# Mutating a minibinder against a bacterial HIT domain-containing protein

The target is a bacterial HIT domain-containing protein.

Target sequence: MDTLFAPWRMEYLVGEKVDGCIFCKCSVRCDEFVLYDGKNVFVMMNKYPYVNGHLMIIPNRHVGKYEELTQVERIEIFNLLETAIKALRESLNPSGFNVGMNIGKAAGAGVEEHIHLHVIPRWEGDTNFMSVVGNVRVIPEDVETTAAKLAPLFKKYHREGR

Starting binder sequence: GAKVSLQMNINIDAKGDINGKVILKDDRPDYPSNKEIEKQIKKLQEEFSKAKSLDEFYKLFDRIVALAQKLQ

Folding the sequences together gives this model.
């Protein structure tokens, strides 16, 4: 089985220890969670999202320090952010977005050392009912189905070559 | 060891208003040599909080990171 290591995919692995960076593995091997395979940057779904449509924009190279990103990589990351917002709006119709990146003190091996930008769609309830019920946002669709809807929209909206 | 880190957050709300924030965390003792750089970072953080487009956010963030690299 030719699979990438991740906690949510452990049943696909041949028992190798998680020693490397999951994002490095995802940048080489296409799977159903990769939404876009760009020249220097790829986009993938978070398999265990806080909310539906939580995705990440990730340089192909293992870069742990922002200053080591090339200008081309940085521009591609933010162009894909614009594309991701358009794709998420069309597919999931969220009320808004939270976008974030942590930089500087990447503390060790693994996912946290590989720089990535989080894009988190939000569904702000227009009523106090949702906040009172105390429900964490219910994810109404599995991640694979959401990825299948989003992947074509990245090709539709991406400005590669512009 | 002593650490400096940056956190960038951009929120796009239901009205379409965009708000951004960069948080600098510096757990190290104060160094007098950092004062001018920290002053410049603070100015750019304020500009970041006033920016209204993704293009402005990434350009300002690049400048903040470049200055943060100069901290001791």
């Amino acid at each position: 089985m030719d699979t990438l290591f991740a906690p949510w995919r452990m049943e696909y692995l041949v028992g190798e220890k998680v020693d490397g960076c999951i994002f490095c593995k995802c940048s080489v091997r296409c799977d159903e969670f990769v939404l876009y395979d760009g020249k220097n940057v790829f986009v993938m779904m978070n398999k265990y999202p806080y909310v539906n449509g939580h995705l990440m924009i990730i340089p192909n190279r293992h870069v742990g320090k922002y200053e080591e990103l090339t200008q081309v990589e940085r521009i591609e990351i933010f162009n894909l952010l614009e594309t991701a917002i358009k794709a998420l709006r069309e597919s999931l119709n969220p009320s808004g977005f939270n976008v974030g990146m942590n930089i500087g003190k990447a503390a060790g091996a693994g996912v946290e050392e590989h720089i990535h930008l989080h894009v988190i769609p939000r569904w702000e309830g227009d009523t106090n009912f949702m906040s009172v019920v105390g429900n964490v946002r219910v994810i109404p669709e599995d991640v694979e189905t959401t990825a299948a809807k989003l992947a074509p929209l990245f090709k539709k909206y991406h400005r590669e070559g512009r | 060891g002593a650490k400096v880190s940056l956190q960038m957050n951009i929120n796009i709300d239901a009205k379409g208003d965009i708000n951004g924030k960069v948080i600098l965390k510096d757990d190290r003792p104060d160094y007098p040599s950092n004062k001018e750089i920290e002053k410049q970072i603070k100015k750019l953080q304020e500009e970041f909080s006033k920016a209204k487009s993704l293009d402005e956010f990434y350009k300002l963030f690049d400048r903040i990171v470049a200055l943060a690299q100069k901290l001791q």

Each reported effect rests on a computer's assessment of a predicted interface, so structures and outcomes alike are computed rather than measured.

## Y58S + V65L

What happens when the binder's second helix takes Y58S + V65L?

Result: Predicted affinity is essentially unchanged, and the starting design remains the parent sequence. Ser58 lies against target Phe78, as tyrosine did, and Leu65 keeps valine's contact with target Tyr66. Unless the mutations offset each other, position 58 seems not to need an aromatic ring.

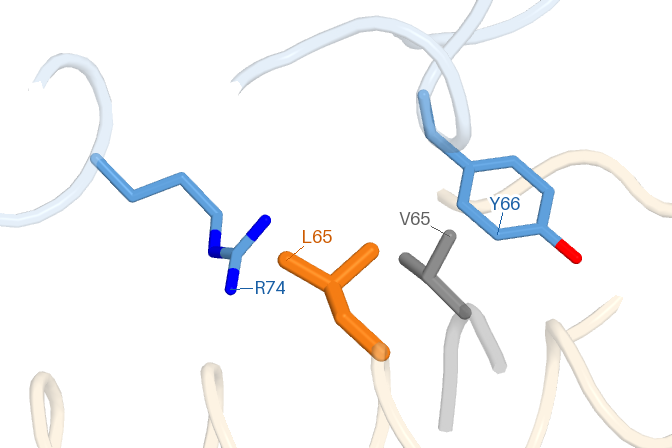
V65L beside target Tyr66 and Arg74, with the old side chain gray, the new one orange and target residues blue. Here and below, any dashes link polar atoms that lie close in one sampled model; only those that persist from model to model count as bonds in the text.

## F61L + Q69M

How does the same helix respond to F61L + Q69M?

Result: The modelled interface improves, and this mutant becomes the parent sequence. Leu61 retains phenylalanine's contacts with target Tyr66 and Ile103 and also reaches Phe78. Met69 rests against target Glu67, as glutamine did, while binder Ile12 gains contact with target Ile85. Leucine may fit its hydrophobic surroundings more easily, but neither mutation can be credited alone.

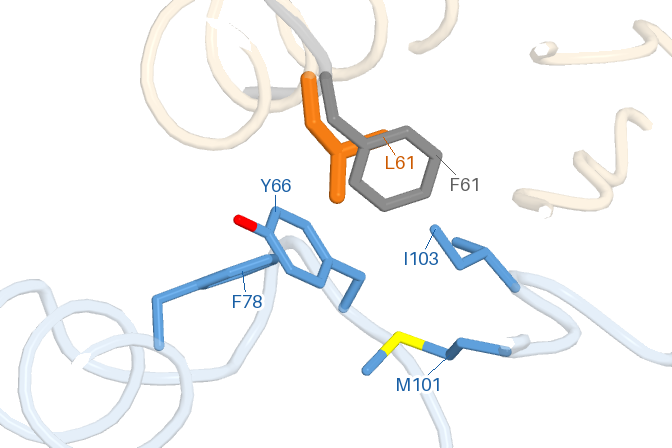
F61L among target Tyr66, Phe78, Met101 and Ile103.

## I10V + N11S

What does I10V + N11S do in the binder's first strand?

Result: It is predicted to weaken binding and is not kept. Val10 preserves the backbone hydrogen bond to target Val99. Ser11 forms a hydrogen bond to target Asn98, whereas asparagine only grazed Phe97 and Asn98. These contacts do not explain the decline, though valine's smaller side chain might leave a gap.

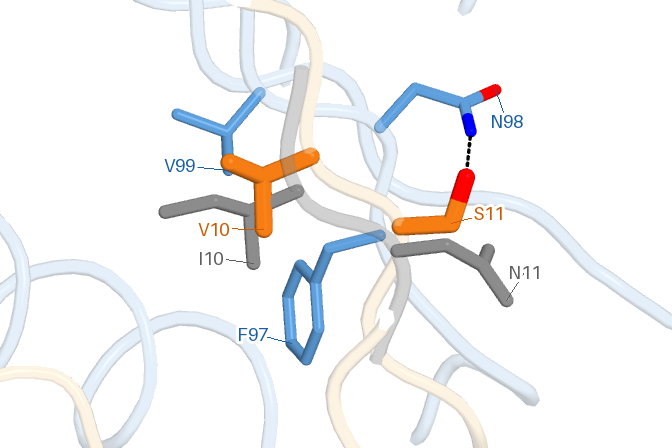
I10V + N11S opposite target Phe97, Asn98 and Val99.

## S5T + L6E

What follows from S5T + L6E, where a loop enters that strand?

Result: Predicted affinity decreases sharply, and the mutant is discarded. The model cannot place it reliably. In the parent, Ser5 touches target Gly104, while Leu6 both packs against target Ile103 and hydrogen-bonds to its backbone. A charged glutamate beside that nonpolar side chain is the likelier problem, although S5T may contribute.

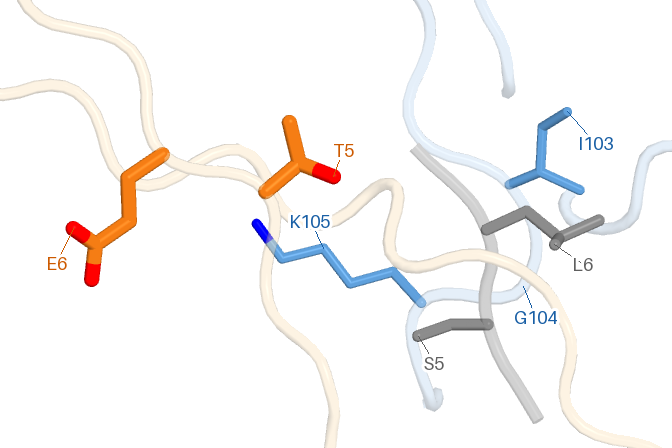
S5T + L6E laid onto the parent's pose, near target Ile103, Gly104 and Lys105.

## I10P + Y58F

How does the binder fare with I10P + Y58F, in the strand and helix respectively?

Result: The modelled interface deteriorates severely, leaving no trustworthy pose, so the parent stays. Ile10 normally shares backbone hydrogen bonding with target Val99, and Tyr58 lies against target Ile75 and Phe78. Phenylalanine removes only a hydroxyl group. Proline lacks a backbone NH and fits poorly in a strand, making it the more plausible cause.

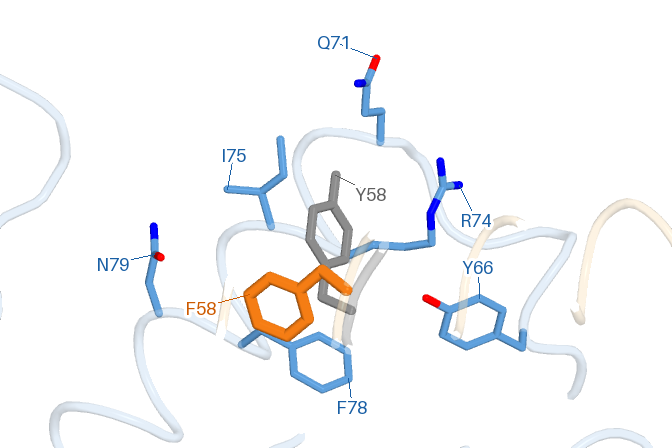
Y58F laid onto the parent's pose, near target Tyr66, Arg74, Ile75 and Phe78.

## L6P

What is the effect of L6P alone?

Result: This mutation is predicted to impair binding greatly and is dropped. No dependable pose emerges. Leu6 supplies backbone hydrogen bonding and side-chain packing to target Ile103. Proline cannot donate a backbone hydrogen bond and has less reach, so it probably compromises both.

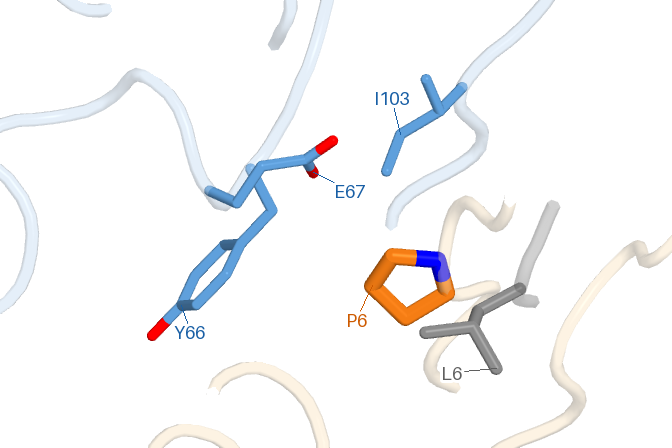
L6P with target Tyr66, Glu67 and Ile103.

## L6M + N9F

What happens when the strand carries L6M + N9F?

Result: Predicted affinity increases, and both mutations enter the parent sequence. Met6 keeps leucine's backbone bond and packing with target Ile103. Phe9, like asparagine, only brushes target Val99 and Gly100. The contacts offer no clear explanation. Flexible methionine may settle better against Ile103, or phenylalanine may favor the strand conformation.

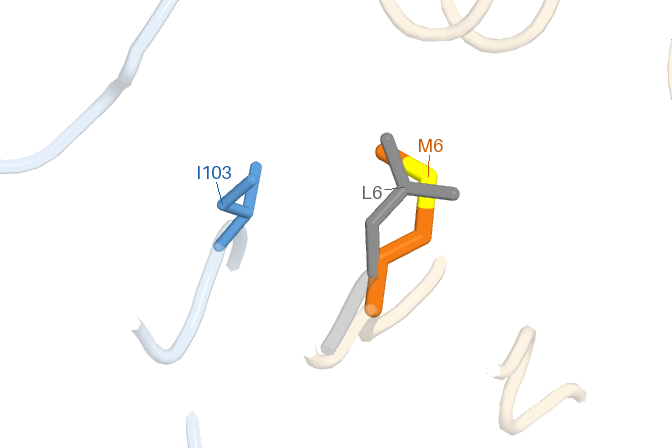
L6M next to target Ile103.

## N11Q + L61Y

How does N11Q + L61Y affect the complex?

Result: The pair is predicted to weaken binding substantially and is not adopted. Binder Asn11 hydrogen-bonds to the backbone of target Phe97, while Gln11 bonds to Asn98 instead. Tyr61 still touches target Ile103 but loses leucine's contact with Tyr66.

Elsewhere, binder Gln7 gains packing against target Asn102, but Met6 loses its packing on target Ile103 and Tyr58 its packing on target Ile75. A large ring with a polar tip may disturb the hydrophobic cluster around position 61, though N11Q could share responsibility.

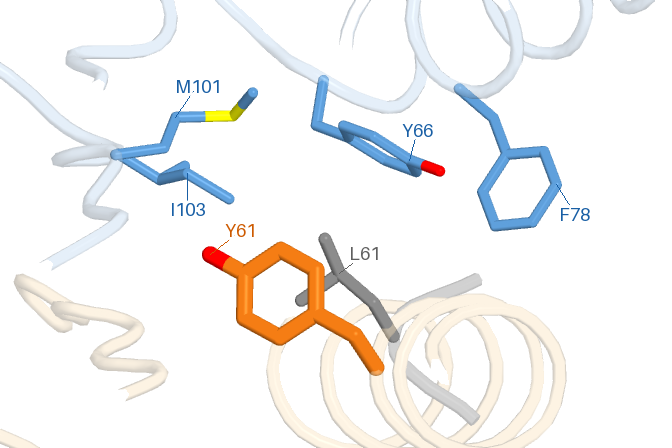
L61Y among target Tyr66, Phe78, Met101 and Ile103.

## Q7Y

What does Q7Y do to the strand's interface?

Result: Predicted affinity decreases, so Gln7 stays. Its hydrogen bond to target Asn102 gives way to simple packing by tyrosine. Binder Met6 gains a backbone bond to target Gly104, but Leu61 loses contact with target Ile103. An amide appears to be a better partner for Asn102 than a bulky ring.

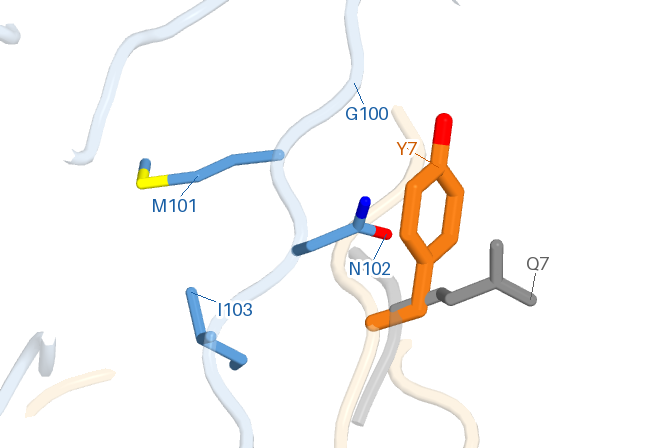
Q7Y facing target Gly100, Met101, Asn102 and Ile103.

## A2K + M6L

What comes of A2K + M6L, near the binder's N terminus?

Result: The modelled interface deteriorates, and the parent is retained. Neither alanine nor lysine at loop position 2 touches the target consistently. Leu6 makes the same backbone bond and packing contact with target Ile103 as methionine. A subtle difference in fit at position 6 is plausible, but an indirect effect of lysine cannot be excluded.

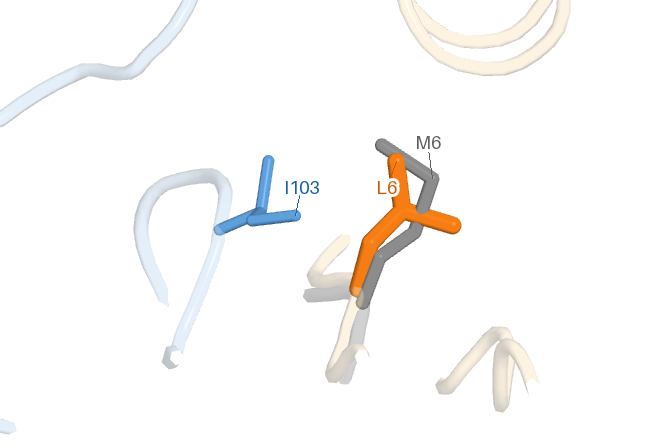
M6L beside target Ile103.

## I12Q + M69Y

How does the design respond to I12Q + M69Y?

Result: A large decrease in predicted affinity rules this mutant out. Gln12 keeps the backbone bond to target Phe97 and adds a hydrogen bond to Arg89, but loses isoleucine's packing against Ile85 and Phe97. Tyr69 touches target Glu67, as methionine did. The new polar bond probably cannot repay the lost hydrophobic packing, although M69Y is not tested separately.

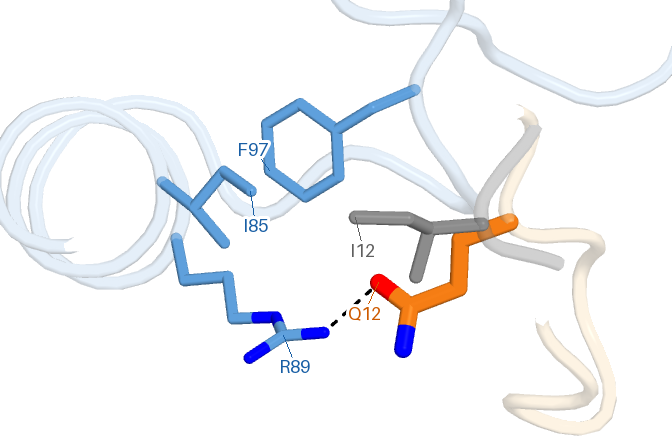
I12Q with target Ile85, Arg89 and Phe97.

## F9W

What happens when F9W enlarges the ring at strand position 9?

Result: The mutation is predicted to impair binding, and Phe9 remains. Tryptophan presses against target Val99 and Gly100, which phenylalanine only skims. The added contact does not explain the loss, but it shows that touching more of the target need not help.

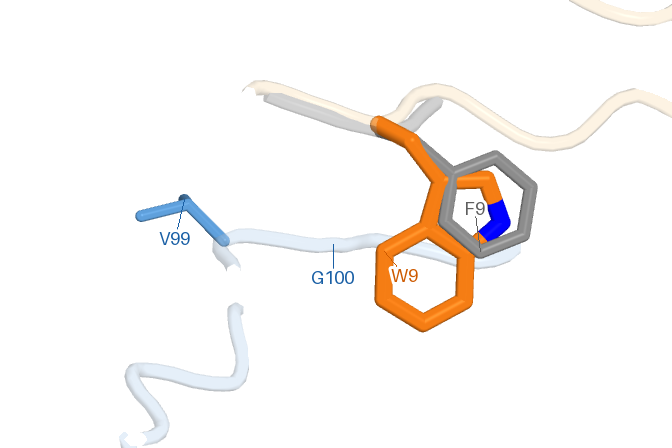
F9W over target Val99 and Gly100.

## M6L + Y31R

What is the effect of M6L + Y31R?

Result: Predicted affinity decreases, so neither mutation is carried forward. Leu6 preserves methionine's contacts with target Ile103, and loop position 31 has no lasting target contact as either tyrosine or arginine. M6L has now accompanied a decline with two different partners, both away from the interface. This suggests a preference for methionine without strictly isolating it.

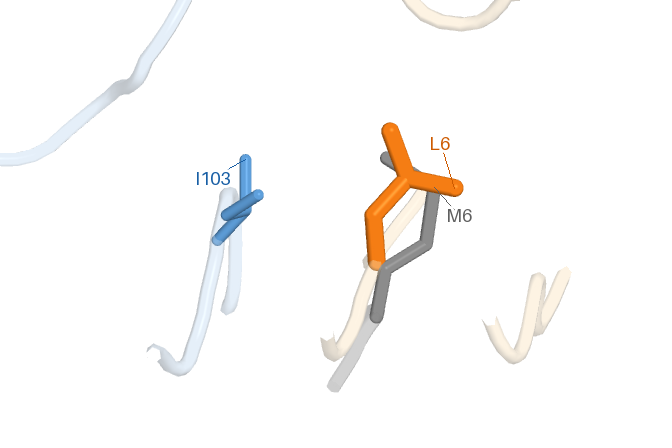
M6L against target Ile103.

## I12N + L61K

How does I12N + L61K, spanning strand and helix, turn out?

Result: It is predicted to weaken binding drastically and is rejected. The model finds no reliable placement. In the parent, Ile12 packs against target Ile85 and Phe97, and Leu61 against target Tyr66 and Ile103. Burying an amide or a charge among such residues is usually costly, so either mutation could be responsible.

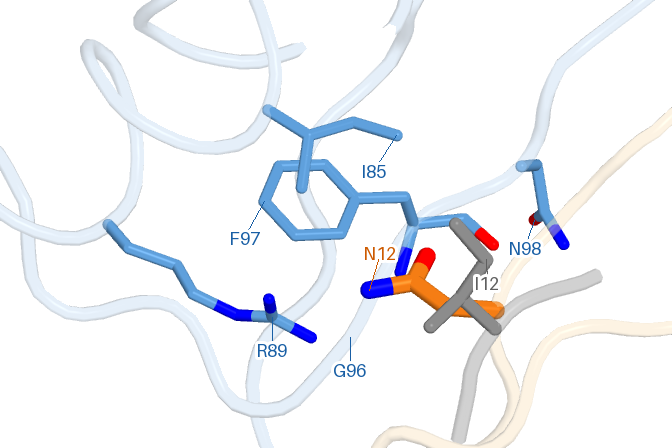
I12N laid onto the parent's pose, near target Ile85, Arg89 and Phe97.

## Y58Q

What does Y58Q do in the second helix?

Result: This mutation is predicted to improve binding and joins the parent sequence. Gln58 keeps tyrosine's contacts with target Ile75 and Phe78, and binder Met8 gains packing against target Met101. A slimmer, flexible side chain may let the neighboring residues settle more closely. The earlier tolerance of Y58S + V65L also suggests that the ring is dispensable.

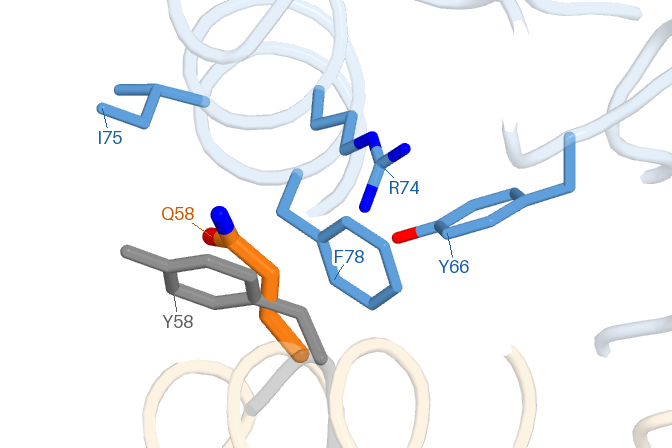
Y58Q near target Tyr66, Arg74, Ile75 and Phe78.

## S5A + L61F

What follows from S5A + L61F?

Result: The modelled interface is about as good as before, and the parent stays. Ala5 contacts target Ala106, whereas serine only grazed Ile103 and Gly104. Phe61 keeps leucine's contacts with target Tyr66 and Ile103, while binder Met8 trades its packing on target Met101 for Phe78. Position 61 appears to accept either nonpolar residue, which cautions against crediting the earlier gain to F61L alone.

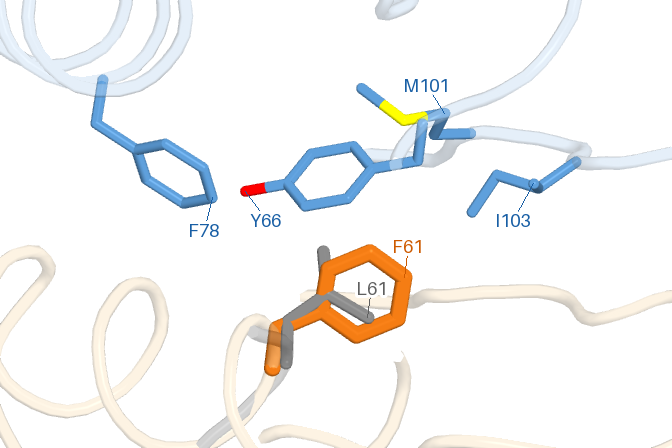
L61F among target Tyr66, Phe78, Met101 and Ile103.

## The best design

The best design carries L6M + N9F + Y58Q + F61L + Q69M. Its interface is modelled with confidence, and its predicted affinity is far higher than that of the starting binder.

Final sequence: GAKVSMQMFINIDAKGDINGKVILKDDRPDYPSNKEIEKQIKKLQEEFSKAKSLDEFQKLLDRIVALAMKLQ

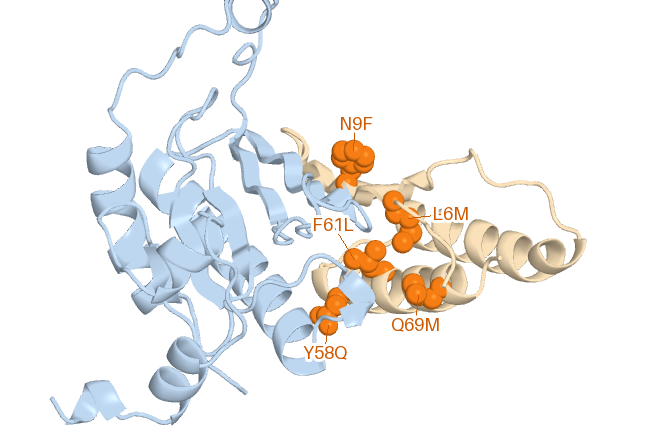
The whole final complex, with the target pale blue, the binder pale orange and side chains that differ from the start as orange spheres.

## What this target wants

The predictions favor a binder strand paired with the target's own, with backbone hydrogen bonds from binder positions 6, 8, 10 and 12 to target Ile103, Met101, Val99 and Phe97, respectively. Nonpolar side chains suit these positions: methionine at 6 and 8, isoleucine at 10 and 12. Between them, binder Gln7 and Asn11 offer amides to target Asn102 and Asn98, and position 9 does better with phenylalanine than tryptophan.

In the binder's helix, the predictions favor leucine or phenylalanine at 61, against target Tyr66 and Ile103, and glutamine over tyrosine at 58, against target Ile75 and Phe78. Binder Leu54 covers target Leu81 and Glu82, while Val65 and Met69 cover the patch at target Tyr66 and Glu67. Binder Asp62 hydrogen-bonds to target Tyr66 and forms a salt bridge with Arg74, though it is never varied.

The predictions disfavor proline in the pairing strand, tyrosine at 7 and tryptophan at 9. They also argue against polar or charged groups at 6, 12 and 61, although that evidence comes from paired mutations.